# Nanobody variants against a Sphingomonas DUF1579 protein

The target was a DUF1579 domain-containing protein from an unclassified Sphingomonas.

Target sequence: MKPLLGRWEAEAVGPDGASTMQCTREFKPVLNGSYIQLSAVWVIGPNRQYEELALFGKGESGLIFHSYTSDGKRSNGVAASALDVDPHAIAFEADMPAGRARMVYWPAGDGAFFFAVESKTKKGWNRFMQHRYTPLPG

Starting nanobody, numbered sequentially rather than by an antibody scheme: QVQLQESGGGLVQAGGSLRLSCAASGYTDLFLFIGWYRQAPGKEREFVAAIIYSGSLNYADSVKGRFTISRDNAKNTVYLQMNSLKPEDTAVYYCAAVVGDNPTAAYWGQGTQVTVSS

This is the structural model for those sequences.
């Protein structure tokens, strides 16, 4: 996960095709480097935001994560391969009530990364979103 | 809280049409996607169609060209127009939404039954 460390921003176009939302992600080592913490924020208007806090750490078969969101939801997942996306991809898989999901990070050039969310299909993966995260100063 | 309410299910003959509605409330500006899944008896729930955050439309291969998903932003309602229905389309149809970029935090409606007779 070293390439993801730091603070990052993206601008996402909303479902209406016109509204924009500011997204930030921060990955930092915590608990003496035993875990990597993600803090994610989506801002969509005055007094409207959505937040995620997650911890990534070593499990039995590789990295695992546990995630908590400001709507009171909880989730977890495991490290996975996404070589079909990029040779340097960092990916995680999690079970949804409706099937398997994959979260994928890969280099976008200029020190940026892409982040995508996908769901498993019979023929591969169906991508629901892709955002380009650029580094924030600091 | 996100709340999703489906309507428009029913019984229809093969070759017929139905339109499903999903009325949504809460975090509607943050939906990573909103769309439809279905579950036939004895089968796993499967993806049907979604509007993803950018506004792009995604369909399962089995419904492309027959089903159309659309959205009325003023009413926070998503529609599934189902044409050329087949008996294989018989299932409970669920509206589903995901907030933010964590897909495991999904919200679901109660489901609406669609039955396509031969």
């Amino acid at each position: 996960m070293k390439p993801l460390l730091g603070r990052w921003e993206a601008e996402a176009v909303g479902p209406d095709g016109a509204s924009t939302m500011q997204c930030t992600r921060e990955f930092k080592p915590v608990l003496n480097g035993s875990y990597i913490q993600l803090s994610a924020v989506w801002v969509i208007g005055p007094n409207r935001q959505y937040e995620e806090l997650a911890l990534f750490g070593k499990g039995e078969s590789g990295l695992i994560f546990h995630s908590y969101t400001s709507d009171g939801k909880r989730s977890n997942g495991v490290a996975a391969s996404a070589l079909d996306v990029d040779p340097h991809a960092i990916a995680f898989e999690a079970d949804m009530p409706a099937g398997r999901a994959r979260m994928v990070y890969w280099p976008a050039g200029d020190g940026a990364f892409f982040f995508a969310v996908e769901s498993k299909t019979k023929k591969g993966w169906n991508r629901f979103m892709q955002h380009r995260y650029t580094p924030l100063p600091g | 809280q996100v709340q999703l309410q489906e309507s428009g299910g029913g019984l229809v003959q093969a070759g017929g049409s139905l339109r499903l509605s999903c009325a949504a409330s809460g975090y509607t500006d943050l939906f990573l996607f909103i769309g439809w899944y279905r579950q036939a008896p004895g089968k796993e729930r499967e993806f049907v169609a979604a509007i993803i955050y950018s506004g792009s439309l995604n369909y399962a291969d089995s419904v492309k060209g027959r089903f159309t998903i659309s959205r009325d932003n003023a009413k926070n309602t998503v529609y599934l127009q189902m044409n050329s229905l087949k008996p294989e389309d018989t299932a409970v149809y669920y509206c589903a939404a995901v907030v933010g970029d964590n897909p495991t935090a999904a919200y679901w409606g109660q489901g609406t039954q669609v039955t396509v007779s031969s």

Every structure and binding effect described here was computed, not measured.

## CDR2 and the target's F128 strand

The I52P+Y53R variant's predicted affinity rose far above that of the starting design. P52 kept the isoleucine's contact with target F128. Y53 had rested against target V13, G14, P15 and M21, whereas R53 formed a backbone-to-backbone hydrogen bond with F128. Pairing with that strand may have outweighed the loss of a salt bridge between binder D29 and target R48. This variant became the current lead.

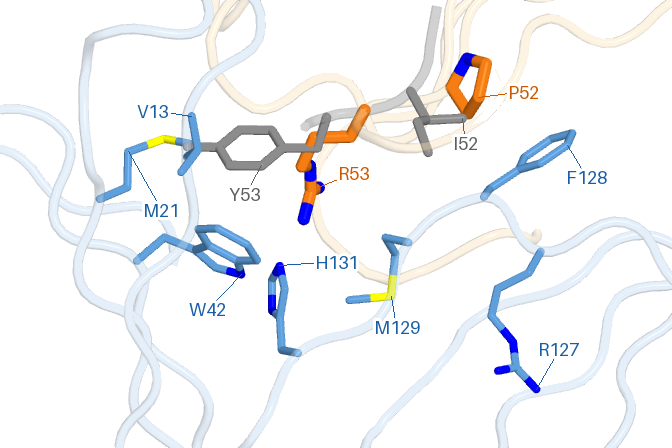
I52P+Y53R near target V13, M21 and F128, with old side chains in gray, new ones in orange and target residues in blue. Here and below, any dashes link polar atoms that lie close in one sampled model; the discussion ignores those that don't recur across predictions.

## CDR3 and CDR1 across the target's strands

What G100S+T104S produced was much weaker predicted binding than the current lead's. Both positions had only grazed the target. S100 now met target W42 and Y50, and S104 hydrogen-bonded to target S75, but binder R53 lost its backbone bond to F128. A fuller CDR3 contact may have pulled CDR2 out of register.

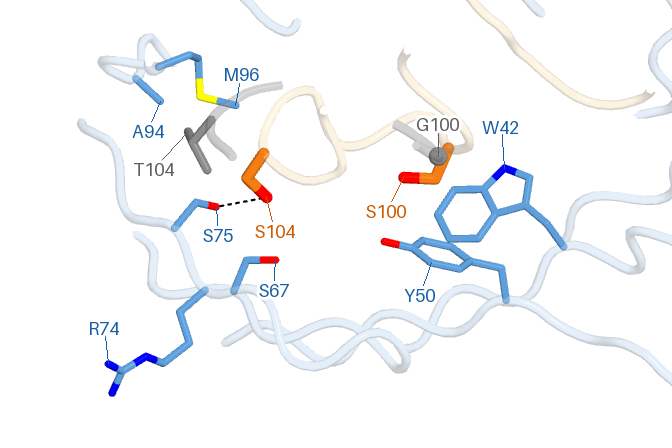
G100S+T104S with target W42, Y50, S75 and M96.

L30V+D101R sharply weakened predicted affinity, and the complex could not be modelled reliably. L30 had nestled among target M21, W42, I44 and Y50, and D101 against target W42 and F115. Valine has less reach, and arginine would bring positive charge near target R25, so either could have been responsible.

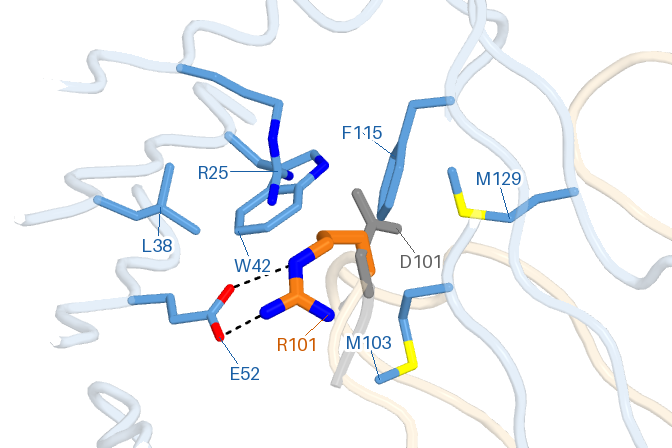
D101R beside target R25, W42 and F115.

With D29S+T104G included, the binder was predicted to outbind the current lead. Both sites touched the target only lightly before and after, position 29 near target P15 and M21, and position 104 near target S75 and P97. Elsewhere, binder F33 gained target M96 and R53 gained target M129, so smaller residues perhaps let the loops settle. Both substitutions were carried forward.

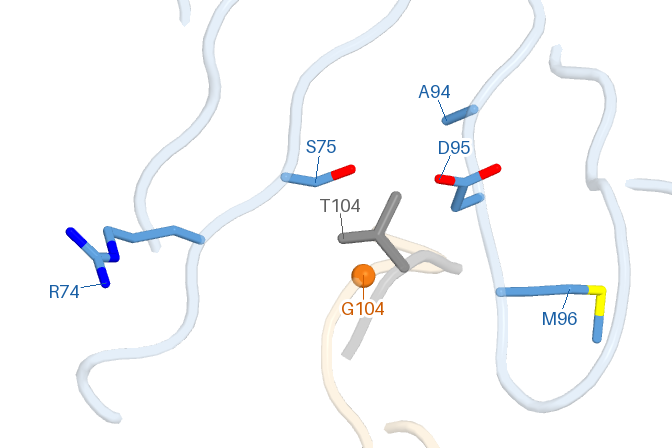
T104G near target R74, S75 and D95.

The computed call for F33Y+N58D was that binding went down. Y33 kept the ring's contacts with target M96, P97 and F128 and added a hydrogen bond to the backbone of target A98. However, D58 gave up the asparagine's hydrogen bond to target N126, and binder R53 lost its hold on F128 and M129. Those losses plausibly outweighed the gain.

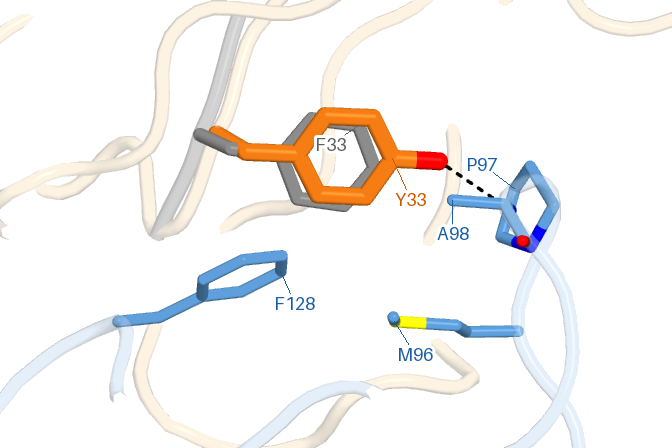
F33Y among target M96, P97, A98 and F128.

If tested, Y27F+D101I would be expected to come out far behind the current lead, as the model found no dependable pose. Y27 had leaned on target I44 and Y50, and D101 had formed a salt bridge with target R25. Isoleucine cannot pair with that charge, which seemed a likelier cause than the missing tyrosine hydroxyl.

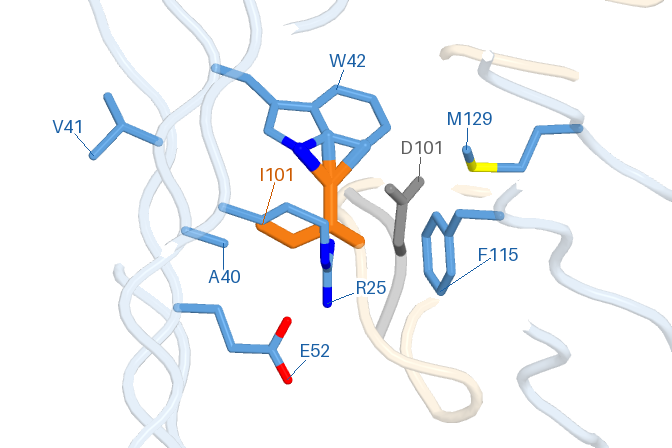
D101I near target R25, W42 and E52.

The Y27A+N102M variant's predicted affinity sank far below the current lead's. A27 no longer reached target I44 or Y50. M102 lay against target S67, T69 and S75 but lacked the asparagine's hydrogen bond to S75. Nonpolar bulk was probably a poor match for those hydroxyl-bearing residues.

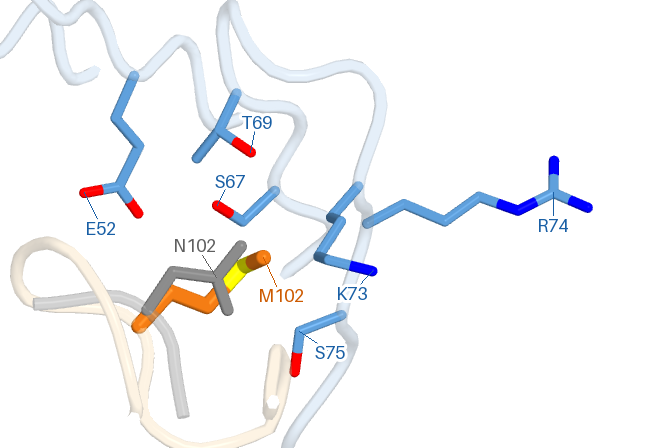
N102M facing target S67, T69 and S75.

## CDR1 and its neighbours around target W42 and M129

L32F+V99T produced much weaker modelled binding. L32 had fitted against target V117, F128 and M129, while the larger F32 sat against W42, M129 and H131 instead. The more polar T99 only brushed target Y50, where valine had packed. Binder R53 and S54 both lost their backbone bonds to F128, suggesting that the ring displaced CDR2.

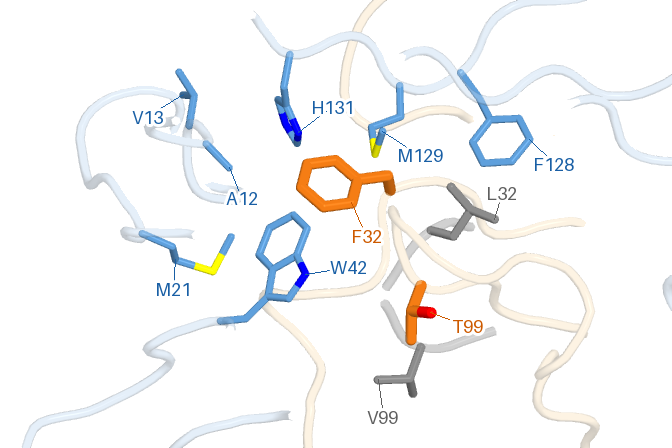
L32F+V99T with target W42, F128, M129 and H131.

L30I+L32N also greatly weakened predicted affinity. I30 kept all the leucine's partners, but N32 lost target V117 and placed an amide against the nonpolar F128 and M129. The hydrogen bond from binder N58 to target N126 disappeared too. The contacts pointed more toward position 32, though neither substitution was tried alone.

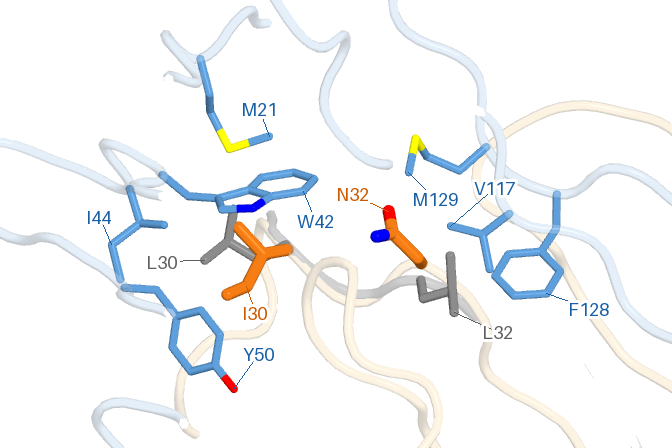
L30I+L32N among target M21, W42, V117 and M129.

With S54R+G100K included, the binder was expected to underperform the current lead badly, and its placement was uncertain. S54 had bonded to target F128 through the backbone, and G100 had sat just off target W42 and Y50. Long, charged side chains may not have fitted such close approaches.

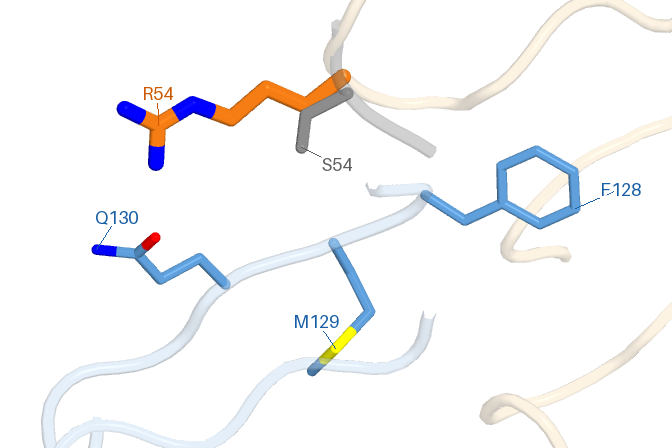
S54R, laid onto the earlier design's pose, beside target F128, M129 and Q130.

For L32I+Y107K, predicted binding was far down, again without a trustworthy pose. Isoleucine branches nearer the backbone and may have fitted target V117, F128 and M129 less well than leucine. Y107 had hydrogen-bonded to target D71 and lain along target K73, where a lysine would lose the ring contact and face a like charge.

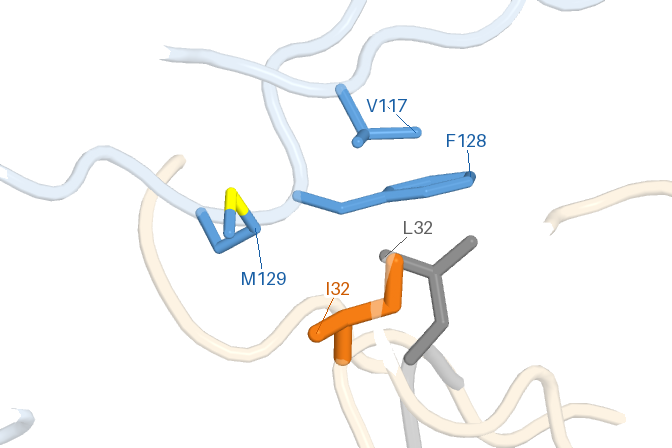
L32I against target V117, F128 and M129.

## The target's M96 region and the flanking binder loops

F33Y+V98A was expected to come out ahead of the current lead if tested. Y33 stayed against target M96 and F128, while both it and the shortened binder A98 let go of target P97. Binder P103 gained M96. The contacts did not clearly explain the gain, but it suggested that tyrosine alone had not sunk F33Y+N58D. This variant became the current lead.

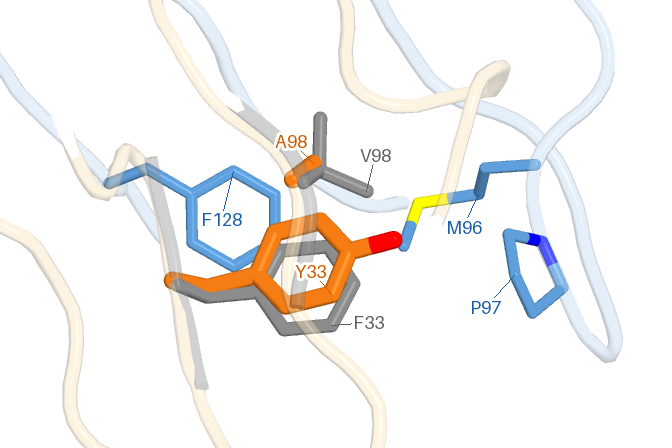
F33Y+V98A near target M96, P97 and F128.

The Y27N+Y33I variant's computed affinity fell far below the current lead's. N27 kept target I44 and hydrogen-bonded to target R48 but lost Y50, and I33 kept target F128 but lost M96. Binder R53's backbone bond to F128 also went. Each aromatic ring had apparently spanned a surface that its smaller replacement could not.

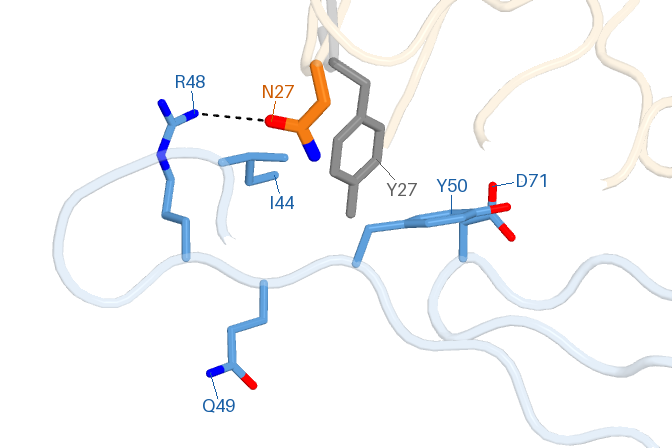
N27, from Y27N, near target I44, R48 and Y50.

What S29A+G100K gave was much weaker predicted binding and no credible docked arrangement. S29 had only skimmed target P15, M21 and their neighbours, so alanine was a modest change. Lysine had now accompanied this result twice, making crowding near target W42 and Y50 the likelier cause.

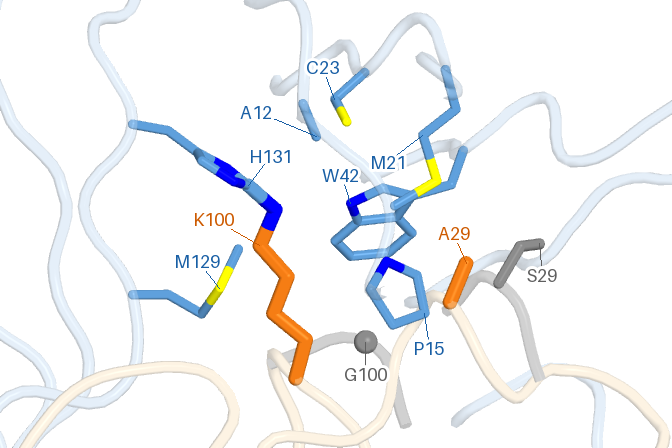
S29A+G100K with target P15, M21 and W42.

Y33F+G104T, which restored two starting residues, weakened predicted affinity. F33 touched target M96 and F128 just as tyrosine had. T104 pressed against target S75, A94 and D95, where glycine had made only glancing contact nearby, and binder Y37 lost target P97. The threonine may have propped the loop away, though the lost tyrosine hydroxyl could also have mattered.

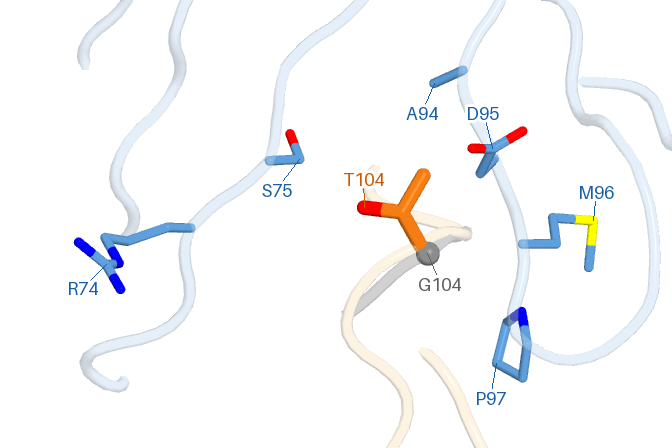
G104T beside target S75, A94 and D95.

With G100D+G104H in place, the binder was predicted to trail the current lead by a wide margin, with no well-defined pose. G100 had lain near target W42 and Y50, and G104 near target D95, M96 and P97. Side chains here may have crowded the target or prevented backbone turns that glycine allows.

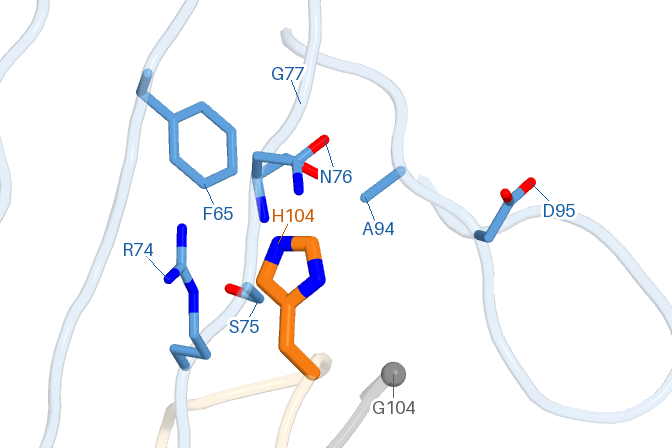
G104H, laid onto the earlier design's pose, near target S75, A94 and D95.

## The CDR2 strand pairing and the CDR3 tip

The prediction for R53K+S54D was that binding went down. Both positions kept their backbone bonds to target F128. K53 also retained target M129, but lacked the arginine's contacts with target G14 and M21 and its hydrogen bond to H131. The guanidinium group probably contributed beyond its charge, although D54 may have shared the blame.

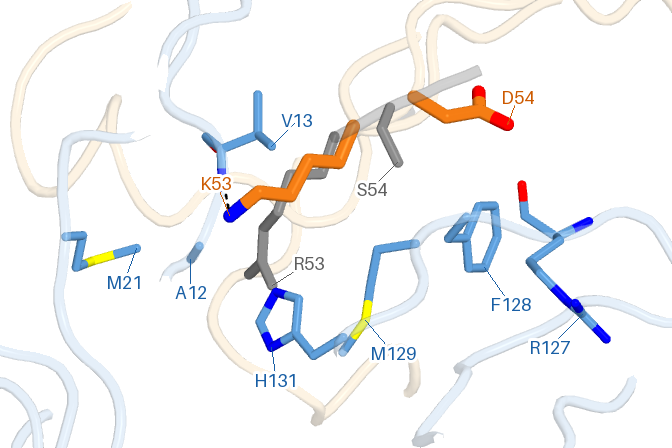
R53K+S54D with target M21, F128, M129 and H131.

If tested, S54T+P103L should, by prediction, finish far behind the current lead. T54 preserved the backbone bond to target F128. P103 had sat among target M96, A101, M103 and V117, whereas L103 left M96 and V117 and reached toward target F65, E93 and A94. Binder Y33 lost M96 too, suggesting that proline had held the loop in a shape that suited its neighbours.

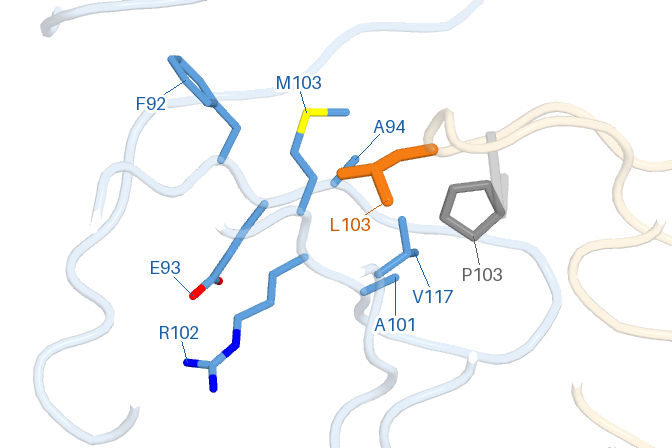
P103L among target E93, A94, A101, M103 and V117.

## What the target wants from a binder

The best design overall carried D29S+F33Y+I52P+Y53R+V98A+T104G. It had a confidently modelled interface and was predicted to bind far better than the start.

Final sequence: QVQLQESGGGLVQAGGSLRLSCAASGYTSLFLYIGWYRQAPGKEREFVAAIPRSGSLNYADSVKGRFTISRDNAKNTVYLQMNSLKPEDTAVYYCAAAVGDNPGAAYWGQGTQVTVSS

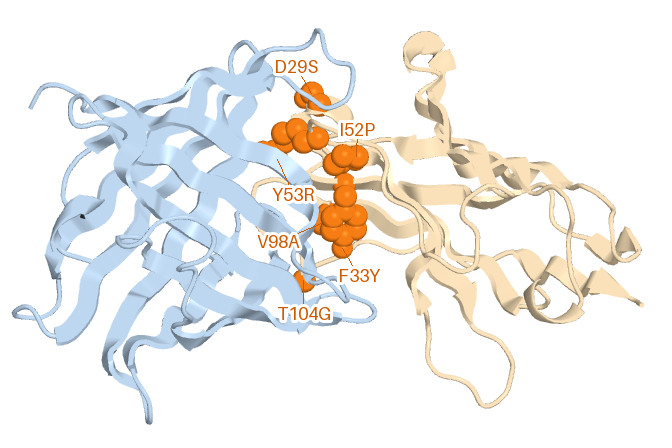
The final complex, with the target in pale blue, the binder in pale orange and side chains that differ from the start as orange spheres.

Substitutions always came in pairs, so preferences at single positions are inferences. The predictions favored a CDR2 whose residues 53 and 54 pair with the backbone of target F128, with proline at 52, arginine at 53 reaching target M129 and H131, and asparagine at 58 beside target N126.

In CDR1, they favored leucines at 30 and 32 for the target's nonpolar surface around W42 and M129, tyrosine at 27 against target I44 and Y50, and an aromatic ring at 33 bridging target M96 and F128. In CDR3, they favored D101 opposite target R25, N102 bonded to target S75, P103 against target M96 and V117, and Y107 at target D71 and K73.

Small residues suited binder positions 29, 98, 100 and 104. The predictions argued against adding a side chain at 100 or bulk at 104, removing the acid at 101, reshaping L32, or gaining local contacts at the expense of the F128 pairing.